The target here is the biotin carboxyl carrier protein of acetyl-CoA carboxylase from Micromonospora, possibly just one domain of it, and the binder is a nanobody.

Target sequence: MVEVEWPEGTPGVAATVPAVPLVEADAGLHYVCAPMVATLYLAPSPGADPFVSEGDHVVPGQQVAILEAMKMMIPVEADRAGEVVKVLVPNATPVEYGERLIALAVSEG

Starting nanobody: EVQLVESGGGLVQTGDSLRLSCAASGSTAGAFFMAWFRQAPGKQRELVARVFRTGGTEYADFAKVRFTISRDTAKQTVYLQMSSLRPEDTAVYYCAVVDELASYWGQGTQVTVSS

Predicted starting complex, target first:
């Protein structure tokens, strides 16, 4: 297993979360989005099991993918607790800023 | 694309049970989950329970003991069995179906629990 240091999903940003949610947030659907242009990997190495699969429960700060940009590996973490309802982007796929990567059904909205 | 019709609400007394039904027209095959939400007067809408495409369920803390969500896939219907109802359960209960494109909502069914 690759051990990756990651920041907390919502460091001191509680004030921005209570804003009126988007339509999908009203129903408890939340997307983990790409913070930058990068290549998305769903597993820590080739042939390894993916970090998460549909049906898995995740907690805030849990790594769900990794992004490669400019030879840097940046962990992607769940920012909410919930169930993975879909992995939207295939492994080893270029992604853009803001692109939806993983859909979560969050436990509390 | 998906239209939802809730039924089963009404006026009941503390301690009673009710079963809510939500029938979907249109395909729910692509749905991530189906859910019940409720909104009491002066409060924000809150999740009560949901059932995932996988069959798994989740409940709000207030619902875990007293409410049960279930699904009949053949009829495209989701149910909420409510037991030991209390005045604080008084709310409009909404059914929702959530997929990648949108959340689809019914018009709601009123549940009123008298003291």

Every structure and every verdict on binding below was computed, and none of it was measured in a lab. Residue numbers simply count along each chain as shown, so they won't match the usual antibody schemes.

The first round was a single swap in CDR1, Phe32→Trp. In the starting design, the binder's Phe32 lay against the target's Leu29, Val85, Lys86 and Ala103. The variant was predicted to behave as a binder equivalent to the starting design, which therefore stayed the working design. Trp32 covered the same four target residues, but the modelled pose shifted, and elsewhere the binder's Val98 lost its contact with Leu29 and its Glu100 lost a salt bridge with Lys86. My guess is that the larger aromatic ring suited this mostly greasy patch, while those losses cancelled any benefit.

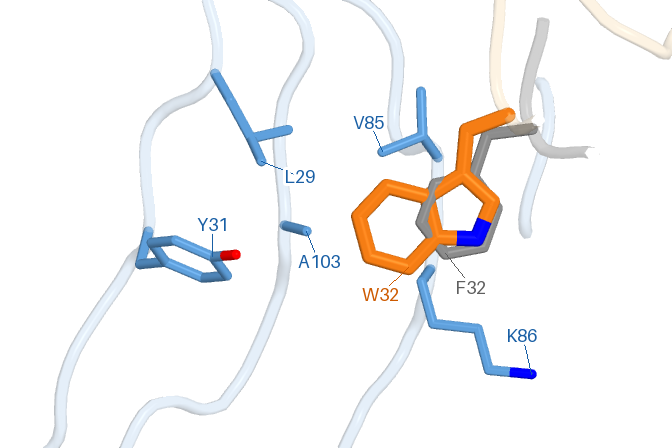
Close-up of Phe32→Trp, with the old side chain in gray, the new one in orange and the target's Leu29, Tyr31, Val85, Lys86 and Ala103 in blue. The close-ups each come from a single predicted structure, whose polar contacts are dashed; the discussion ignores those that don't recur across predictions.

The next round went back to the starting design and made two swaps together: Phe32→Trp again, plus Ser103→Glu in CDR3. Phe32 had the contacts just described, while Ser103 only grazed the target's Val23, Glu24 and Ala27. The nanobody bearing both swaps was predicted to stick to the target better than the working design, and it became the new one. Trp32 now reached Leu88 as well as its earlier partners. Glu103 rested on Ala27 and its side chain hydrogen-bonded to that residue's backbone, despite the like charge of Asp26 close by. Since Trp32 alone had made no difference, Glu103 probably helped, perhaps through that hydrogen bond, though the two may only work as a pair.

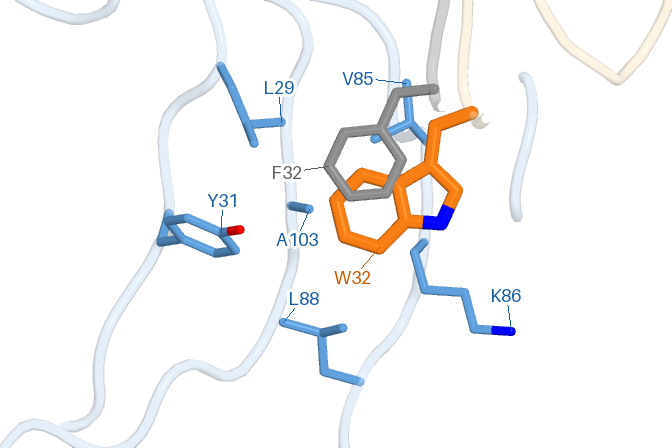
Close-up of Phe32→Trp in the variant that also carries Ser103→Glu, with the target's Leu29, Tyr31, Val85, Lys86, Leu88 and Ala103.

Then came a pair in CDR2, Phe52→Lys and Thr54→Gln. The binder's Phe52 was packed against the target's Glu83, Val85 and Ala105, and its Thr54 against the target's Glu54. With both introduced, the predicted affinity for the target fell by a large margin, so the working design was kept. The model no longer settled on a placement it could trust, which leaves no new contacts to read. A plausible culprit is the charged Lys52 facing Val85 and Ala105, but the swaps weren't separated, so Gln54 can't be cleared.

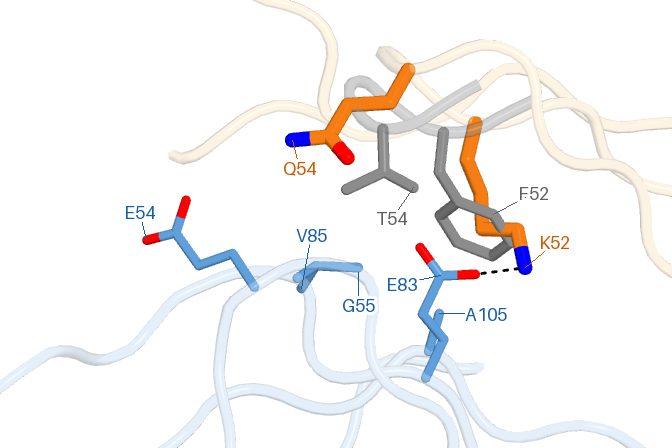
Close-up of Phe52→Lys and Thr54→Gln, with the target's Glu54, Gly55, Glu83, Val85 and Ala105.

Another CDR2 pair followed: Arg53→Lys and Glu58→Gly. In the working design, Arg53 was near the target's Lys86, a like-charge neighbor, and Glu58 hydrogen-bonded to Ser107 and lay against it. With these swaps applied, contact with the target was expected to persist at about the same strength, and the working design did not change. Lys53 formed a salt bridge with the target's Glu54 while still sitting near Lys86, Gly58 made no lasting contact, and the pose shifted. The new salt bridge may have made up for what was lost at 58, though two swaps and a moved pose make that a loose reading.

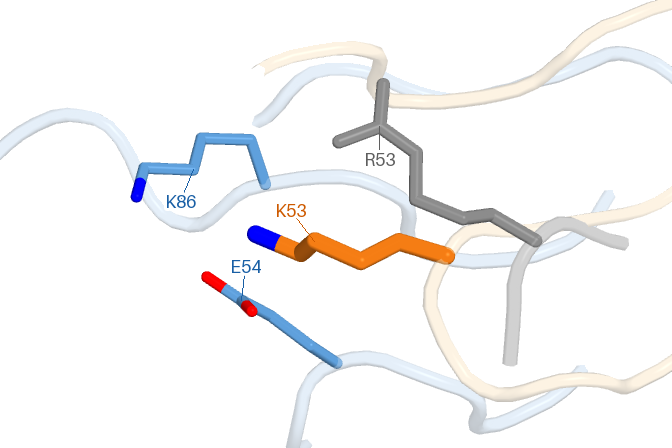
Close-up of Arg53→Lys, with the target's Glu54 and Lys86.

Position 58 came up again by itself, as Glu58→His. The old Glu58 had its hydrogen bond to Ser107 and rested on the same residue. Under this swap, binding to the target was predicted to be better, and His58 was carried forward. The His side chain still lay on Ser107, now hydrogen-bonding to its backbone. Histidine can keep a polar contact here without bringing a negative charge, which may be why it suited the spot better than Glu.

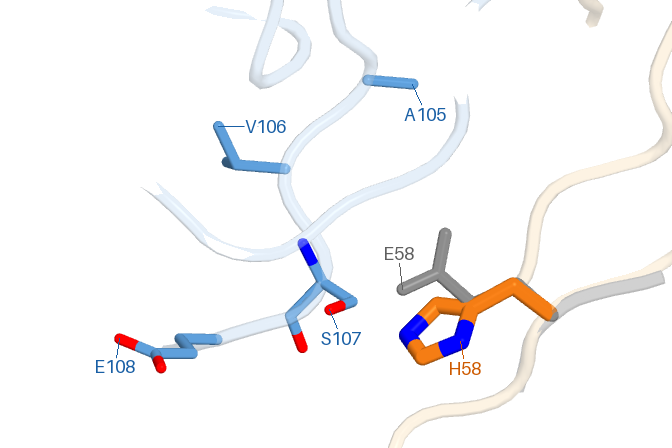
Close-up of Glu58→His, with the target's Ala105, Val106, Ser107 and Glu108.

Next up was Arg53→Asn, also in CDR2. In the design now being carried, Arg53 had a salt bridge with the target's Glu54 but was still close to the positive Lys86. The variant was predicted to behave as a binder equivalent to the working design, so Arg53 stayed. Asn53 had no steady contact with the target at all. That suggests Arg53 was contributing little overall, perhaps because its attraction to Glu54 was offset by repulsion from Lys86.

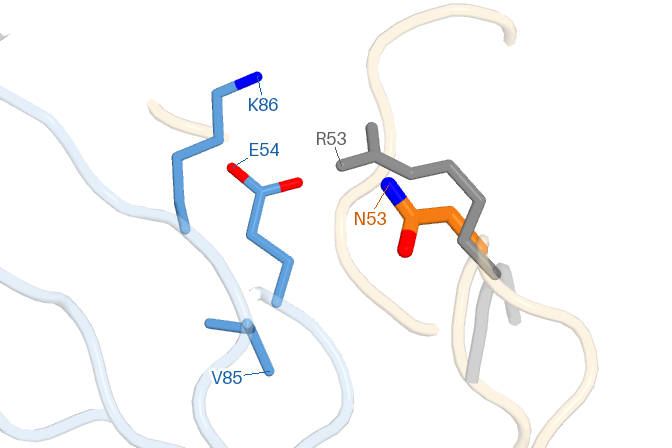
Close-up of Arg53→Asn, with the target's Glu54, Val85 and Lys86.

The following round changed Arg50→Thr, at the start of CDR2. Arg50 lay on the target's Ala105, and its side chain hydrogen-bonded to the backbone of Ala27 and Val106, bridging two stretches of the target. The nanobody bearing Thr50 was predicted to stick to the target far worse than the working design, which stayed in place. No trustworthy pose came out of the model. Threonine is much shorter than arginine, so it probably couldn't span to both backbone sites.

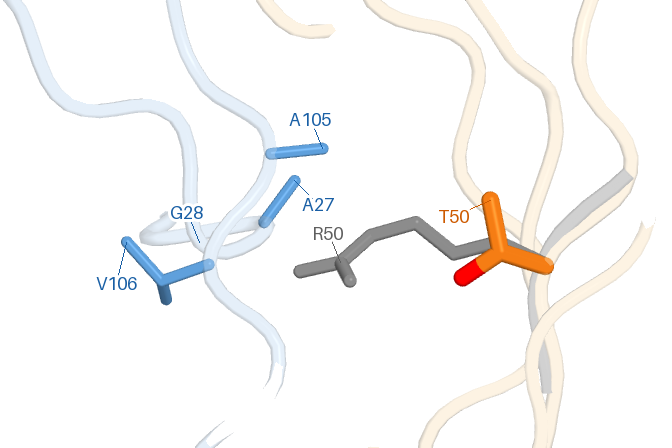
Close-up of Arg50→Thr, with the variant laid onto the earlier design's pose and the target's Ala27, Gly28, Ala105 and Val106 shown.

Two swaps came together after that: Ala31→Val in CDR1 and Arg53→Trp in CDR2. Ala31 had no steady target contact, and Arg53 still had its salt bridge with Glu54 and its awkward neighbor Lys86. With both introduced, the predicted affinity for the target rose, and the pair went into the working design. Val31 remained out of contact. Trp53 packed against the target's Glu54 and Lys86, and its side chain hydrogen-bonded to the backbone of Val85. The contacts point to Trp53, whose broad, uncharged ring can lie beside Lys86 without repelling it, but no variant tested it without Val31.

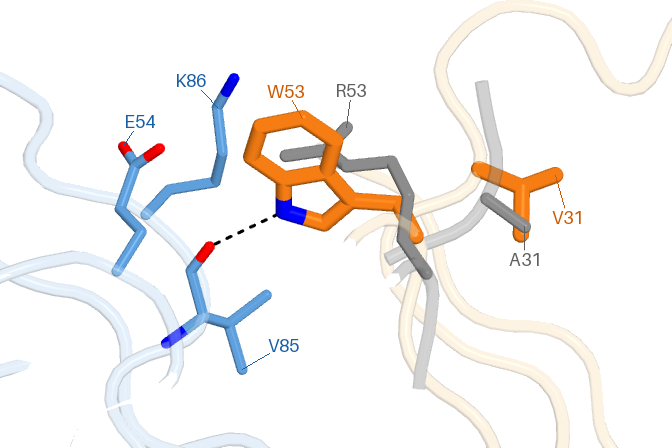
Close-up of Arg53→Trp and Ala31→Val, with the target's Glu54, Val85 and Lys86.

Back at position 50, the swap was Arg50→Lys, which keeps the positive charge and much of the length. Arg50 was still resting on Ala105 and hydrogen-bonding to the backbone of Ala27 and Val106. With Lys50 in place, contact with the target was expected to weaken severely, so arginine was retained. Again the model gave no dependable placement. Charge alone evidently wasn't enough in the prediction; arginine's broader head group can hydrogen-bond to more than one partner at once more readily than lysine's single amine, and that may be what this site needs.

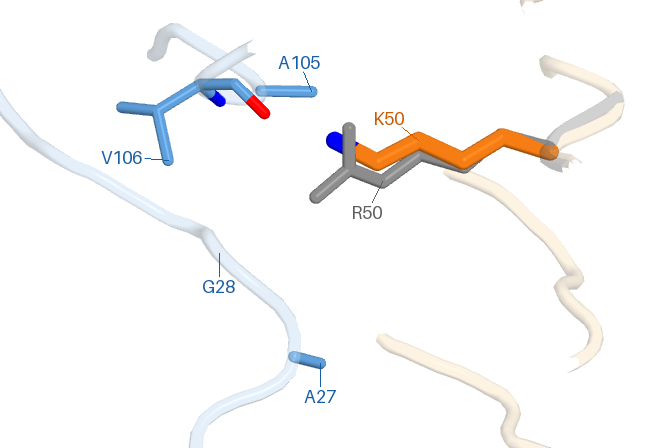
Close-up of Arg50→Lys, with the variant laid onto the earlier design's pose and the target's Ala27, Gly28, Ala105 and Val106 shown.

Leu101→Tyr moved the work to CDR3, at a residue with no steady hold on the target. Under this swap, binding was predicted to be better, and Tyr101 joined the working design. Yet Tyr101 didn't touch the target steadily either, so the contacts don't explain the gain. An indirect effect within the nanobody is possible, but nothing here shows one.

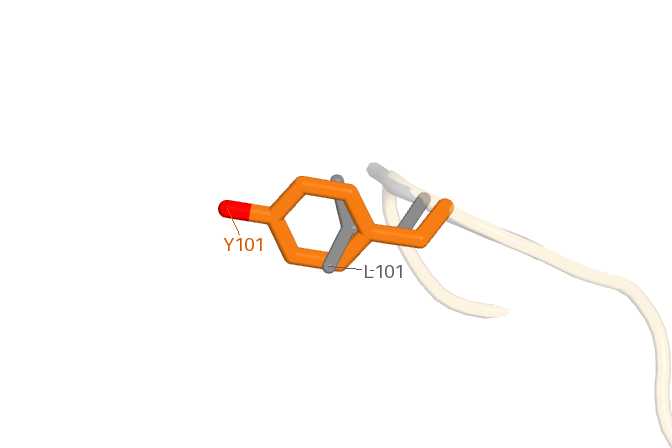
Close-up of Leu101→Tyr, where no target residue is close enough to be drawn.

The next pair was Phe33→Pro in CDR1 and Phe52→Leu in CDR2. Phe33 packed on the target's Ala27 and Ala105, and Phe52 on Glu83, Val85 and Ala105. The double variant was predicted to behave as a badly compromised binder, and both phenylalanines stayed. There was no reliable pose to inspect. Both swaps removed an aromatic ring from the interface, which may be the trouble, but the round can't say which loss mattered more.

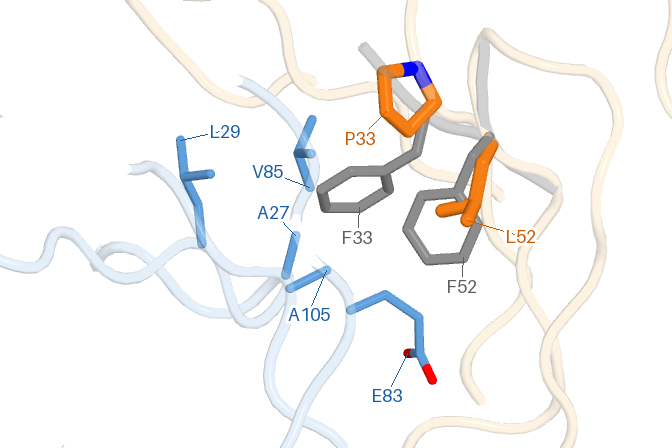
Close-up of Phe52→Leu and Phe33→Pro, with the variant laid onto the earlier design's pose and the target's Ala27, Leu29, Glu83, Val85 and Ala105 shown.

Two neighboring aromatics in CDR2 were then changed at once, Phe52→Trp and Trp53→Phe. Phe52 had its usual contacts with Glu83, Val85 and Ala105, and Trp53 had Glu54, Lys86 and the hydrogen bond to Val85's backbone. The nanobody bearing both was predicted to stick to the target far worse than the working design, which was left alone. The model lost confidence in the placement here too. Phenylalanine can't make a side-chain hydrogen bond as Trp53 did, and Trp52 may have been too bulky; either or both could be to blame.

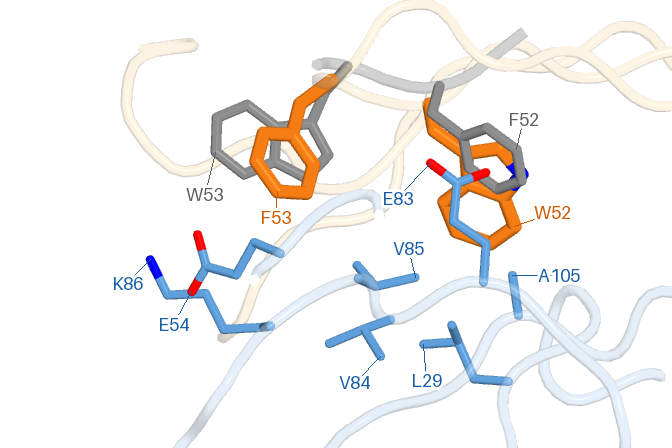
Close-up of Phe52→Trp and Trp53→Phe, with the target's Leu29, Glu54, Glu83, Val84, Val85, Lys86 and Ala105.

Phe33→Leu in CDR1 was next, alongside a return of Arg50→Lys in CDR2. Phe33 was against Ala27 and Ala105, and Arg50 had its packing on Ala105 and its hydrogen bonds to the backbone of Ala27 and Val106. With the two introduced, the predicted affinity fell steeply, and neither was kept. No confident placement emerged. Lys50 had already done this much damage by itself, so the result says little about Leu33.

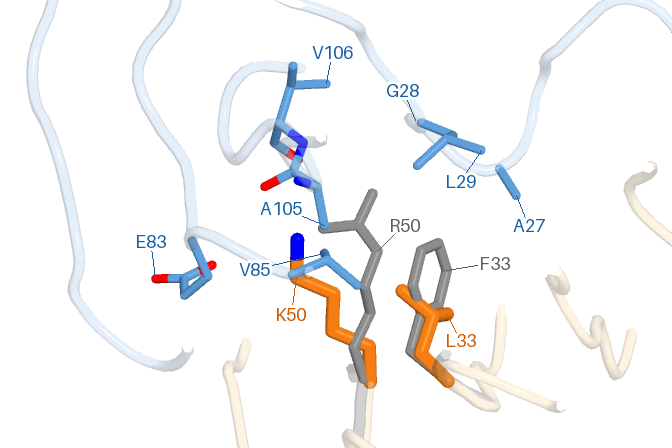
Close-up of Arg50→Lys and Phe33→Leu, with the variant laid onto the earlier design's pose and the target's Ala27, Gly28, Leu29, Glu83, Val85, Ala105 and Val106 shown.

The next round put two original residues back, Trp32→Phe in CDR1 and His58→Glu in CDR2. By now Trp32 covered the target's Leu29, Tyr31, Val85, Lys86, Leu88 and Ala103, while His58 lay against Glu83 and Ser107. With both applied, contact with the target was expected to weaken greatly, so Trp32 and His58 remained. Phe32 no longer reached Tyr31 or Leu88, Glu58 hydrogen-bonded to Ser107 but left Glu83, and the binder's Trp53 lost its packing on Lys86. A smaller ring at 32 and a negative charge near Glu83 both look unfavorable, but the shares can't be split.

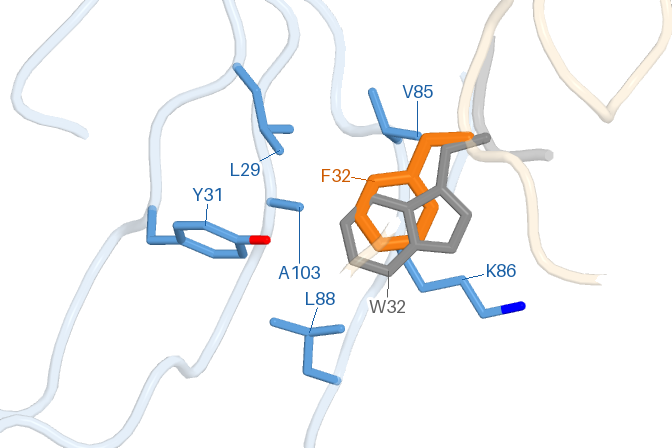
Close-up of Trp32→Phe, with the target's Leu29, Tyr31, Val85, Lys86, Leu88 and Ala103.

Position 52 finally got a swap of its own, Phe52→Thr. The phenylalanine was still packed on Glu83, Val85 and Ala105. Under Thr52, binding to the target was predicted to be essentially unaffected, and Phe52 was retained. The pose shifted: Thr52 hydrogen-bonded to Glu83 and kept touching Val85, the binder's Phe33 picked up Leu29, and Trp53 came off Lys86. The new polar contact and the rearrangement around it may have paid for the lost ring.

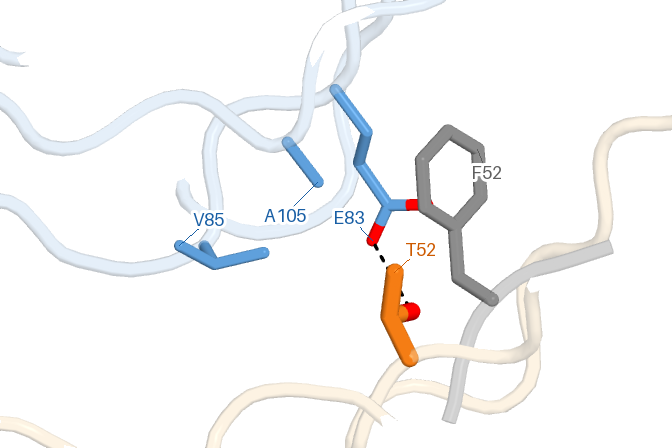
Close-up of Phe52→Thr, with the target's Glu83, Val85 and Ala105.

The same residue was then changed as Phe52→Tyr, which keeps the ring and adds a hydroxyl. The starting contacts were the same three. This variant was predicted to behave as a severely compromised binder, and the working design held its place. Oddly, Tyr52 still packed on Glu83, Val85 and Ala105, so the contacts offer no explanation. Blaming polarity alone won't do, because threonine has a hydroxyl too.

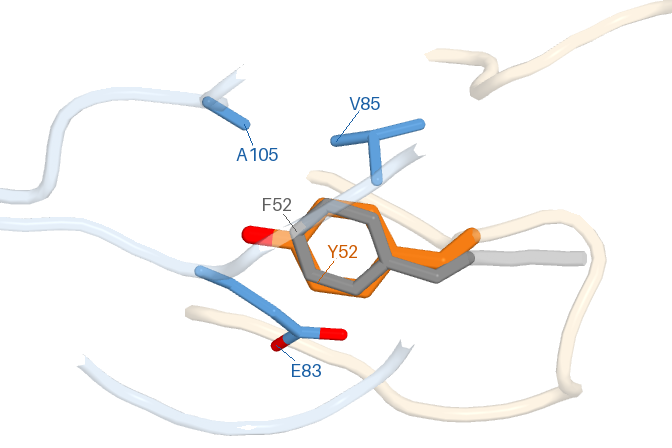
Close-up of Phe52→Tyr, with the target's Glu83, Val85 and Ala105.

Thr57→Ile was another CDR2 swap, at a residue with no steady target contact. The nanobody bearing it was predicted to stick to the target about as well as the working design, so Thr57 stayed. Ile57 made no steady contact either, which fits a side chain away from the interface.

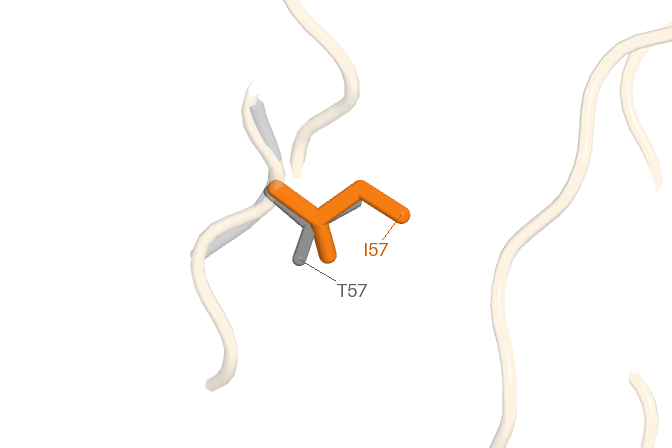
Close-up of Thr57→Ile, where no target residue is close enough to be drawn.

Ala29→Glu, in CDR1, also began from a residue without steady target contact. With Glu29 introduced, the predicted affinity held steady, and Ala29 was kept. The new side chain stayed clear of the target, so its added charge probably had nothing there to act on.

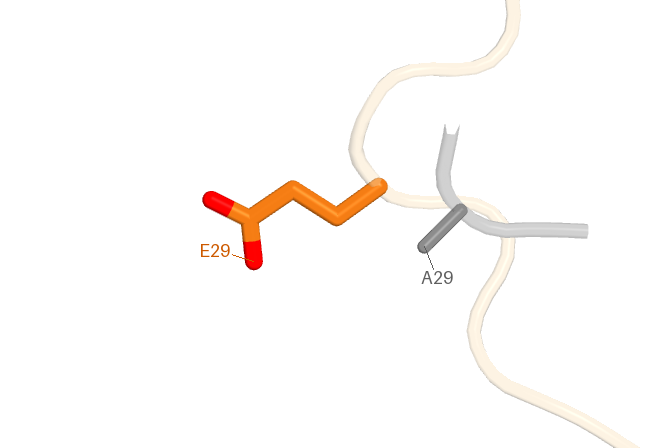
Close-up of Ala29→Glu, where no target residue is close enough to be drawn.

The best design overall was therefore the one reached with Leu101→Tyr. It carries Ala31→Val, Phe32→Trp, Arg53→Trp, Glu58→His, Leu101→Tyr and Ser103→Glu, and it was predicted to bind far better than the starting nanobody.

Final nanobody: EVQLVESGGGLVQTGDSLRLSCAASGSTAGVWFMAWFRQAPGKQRELVARVFWTGGTHYADFAKVRFTISRDTAKQTVYLQMSSLRPEDTAVYYCAVVDEYAEYWGQGTQVTVSS

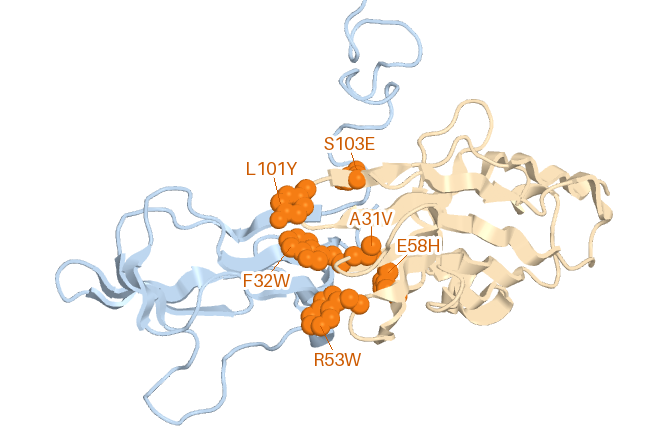
The whole final complex, with the target in pale blue, the binder in pale orange and the side chains that differ from the start as orange spheres.

So what does this target want from a binder, as far as the predictions go? Arginine at 50 is the clearest requirement: it ties together the backbone of the target's Ala27 and Val106, and neither Thr nor Lys could stand in. At 32, a broad aromatic suits the patch formed by Leu29, Tyr31, Val85, Lys86, Leu88 and Ala103; Trp is favored over Phe, though its benefit only appeared alongside other swaps. Keep Phe33 against Ala27 and Ala105, with the caveat that its replacements were only tried in company.

At 53, avoid relying on a positive charge: Arg, Lys and Asn came out about level, and the gain came with Trp beside Glu54 and Lys86, in a round that also brought Val31. At 58, His is favored over Glu near Ser107 and Glu83. At 103, Glu looks useful for its hydrogen bonds to the backbone around Asp26 and Ala27, again with shared credit. Position 52 is the touchy one. Phe is the safe choice and Thr was tolerated, but Tyr was sharply worse, and Lys, Leu and Trp all appeared in failed pairs. Tyr101 is worth keeping even though its benefit is unexplained, while 29 and 57 look like places where changes matter little.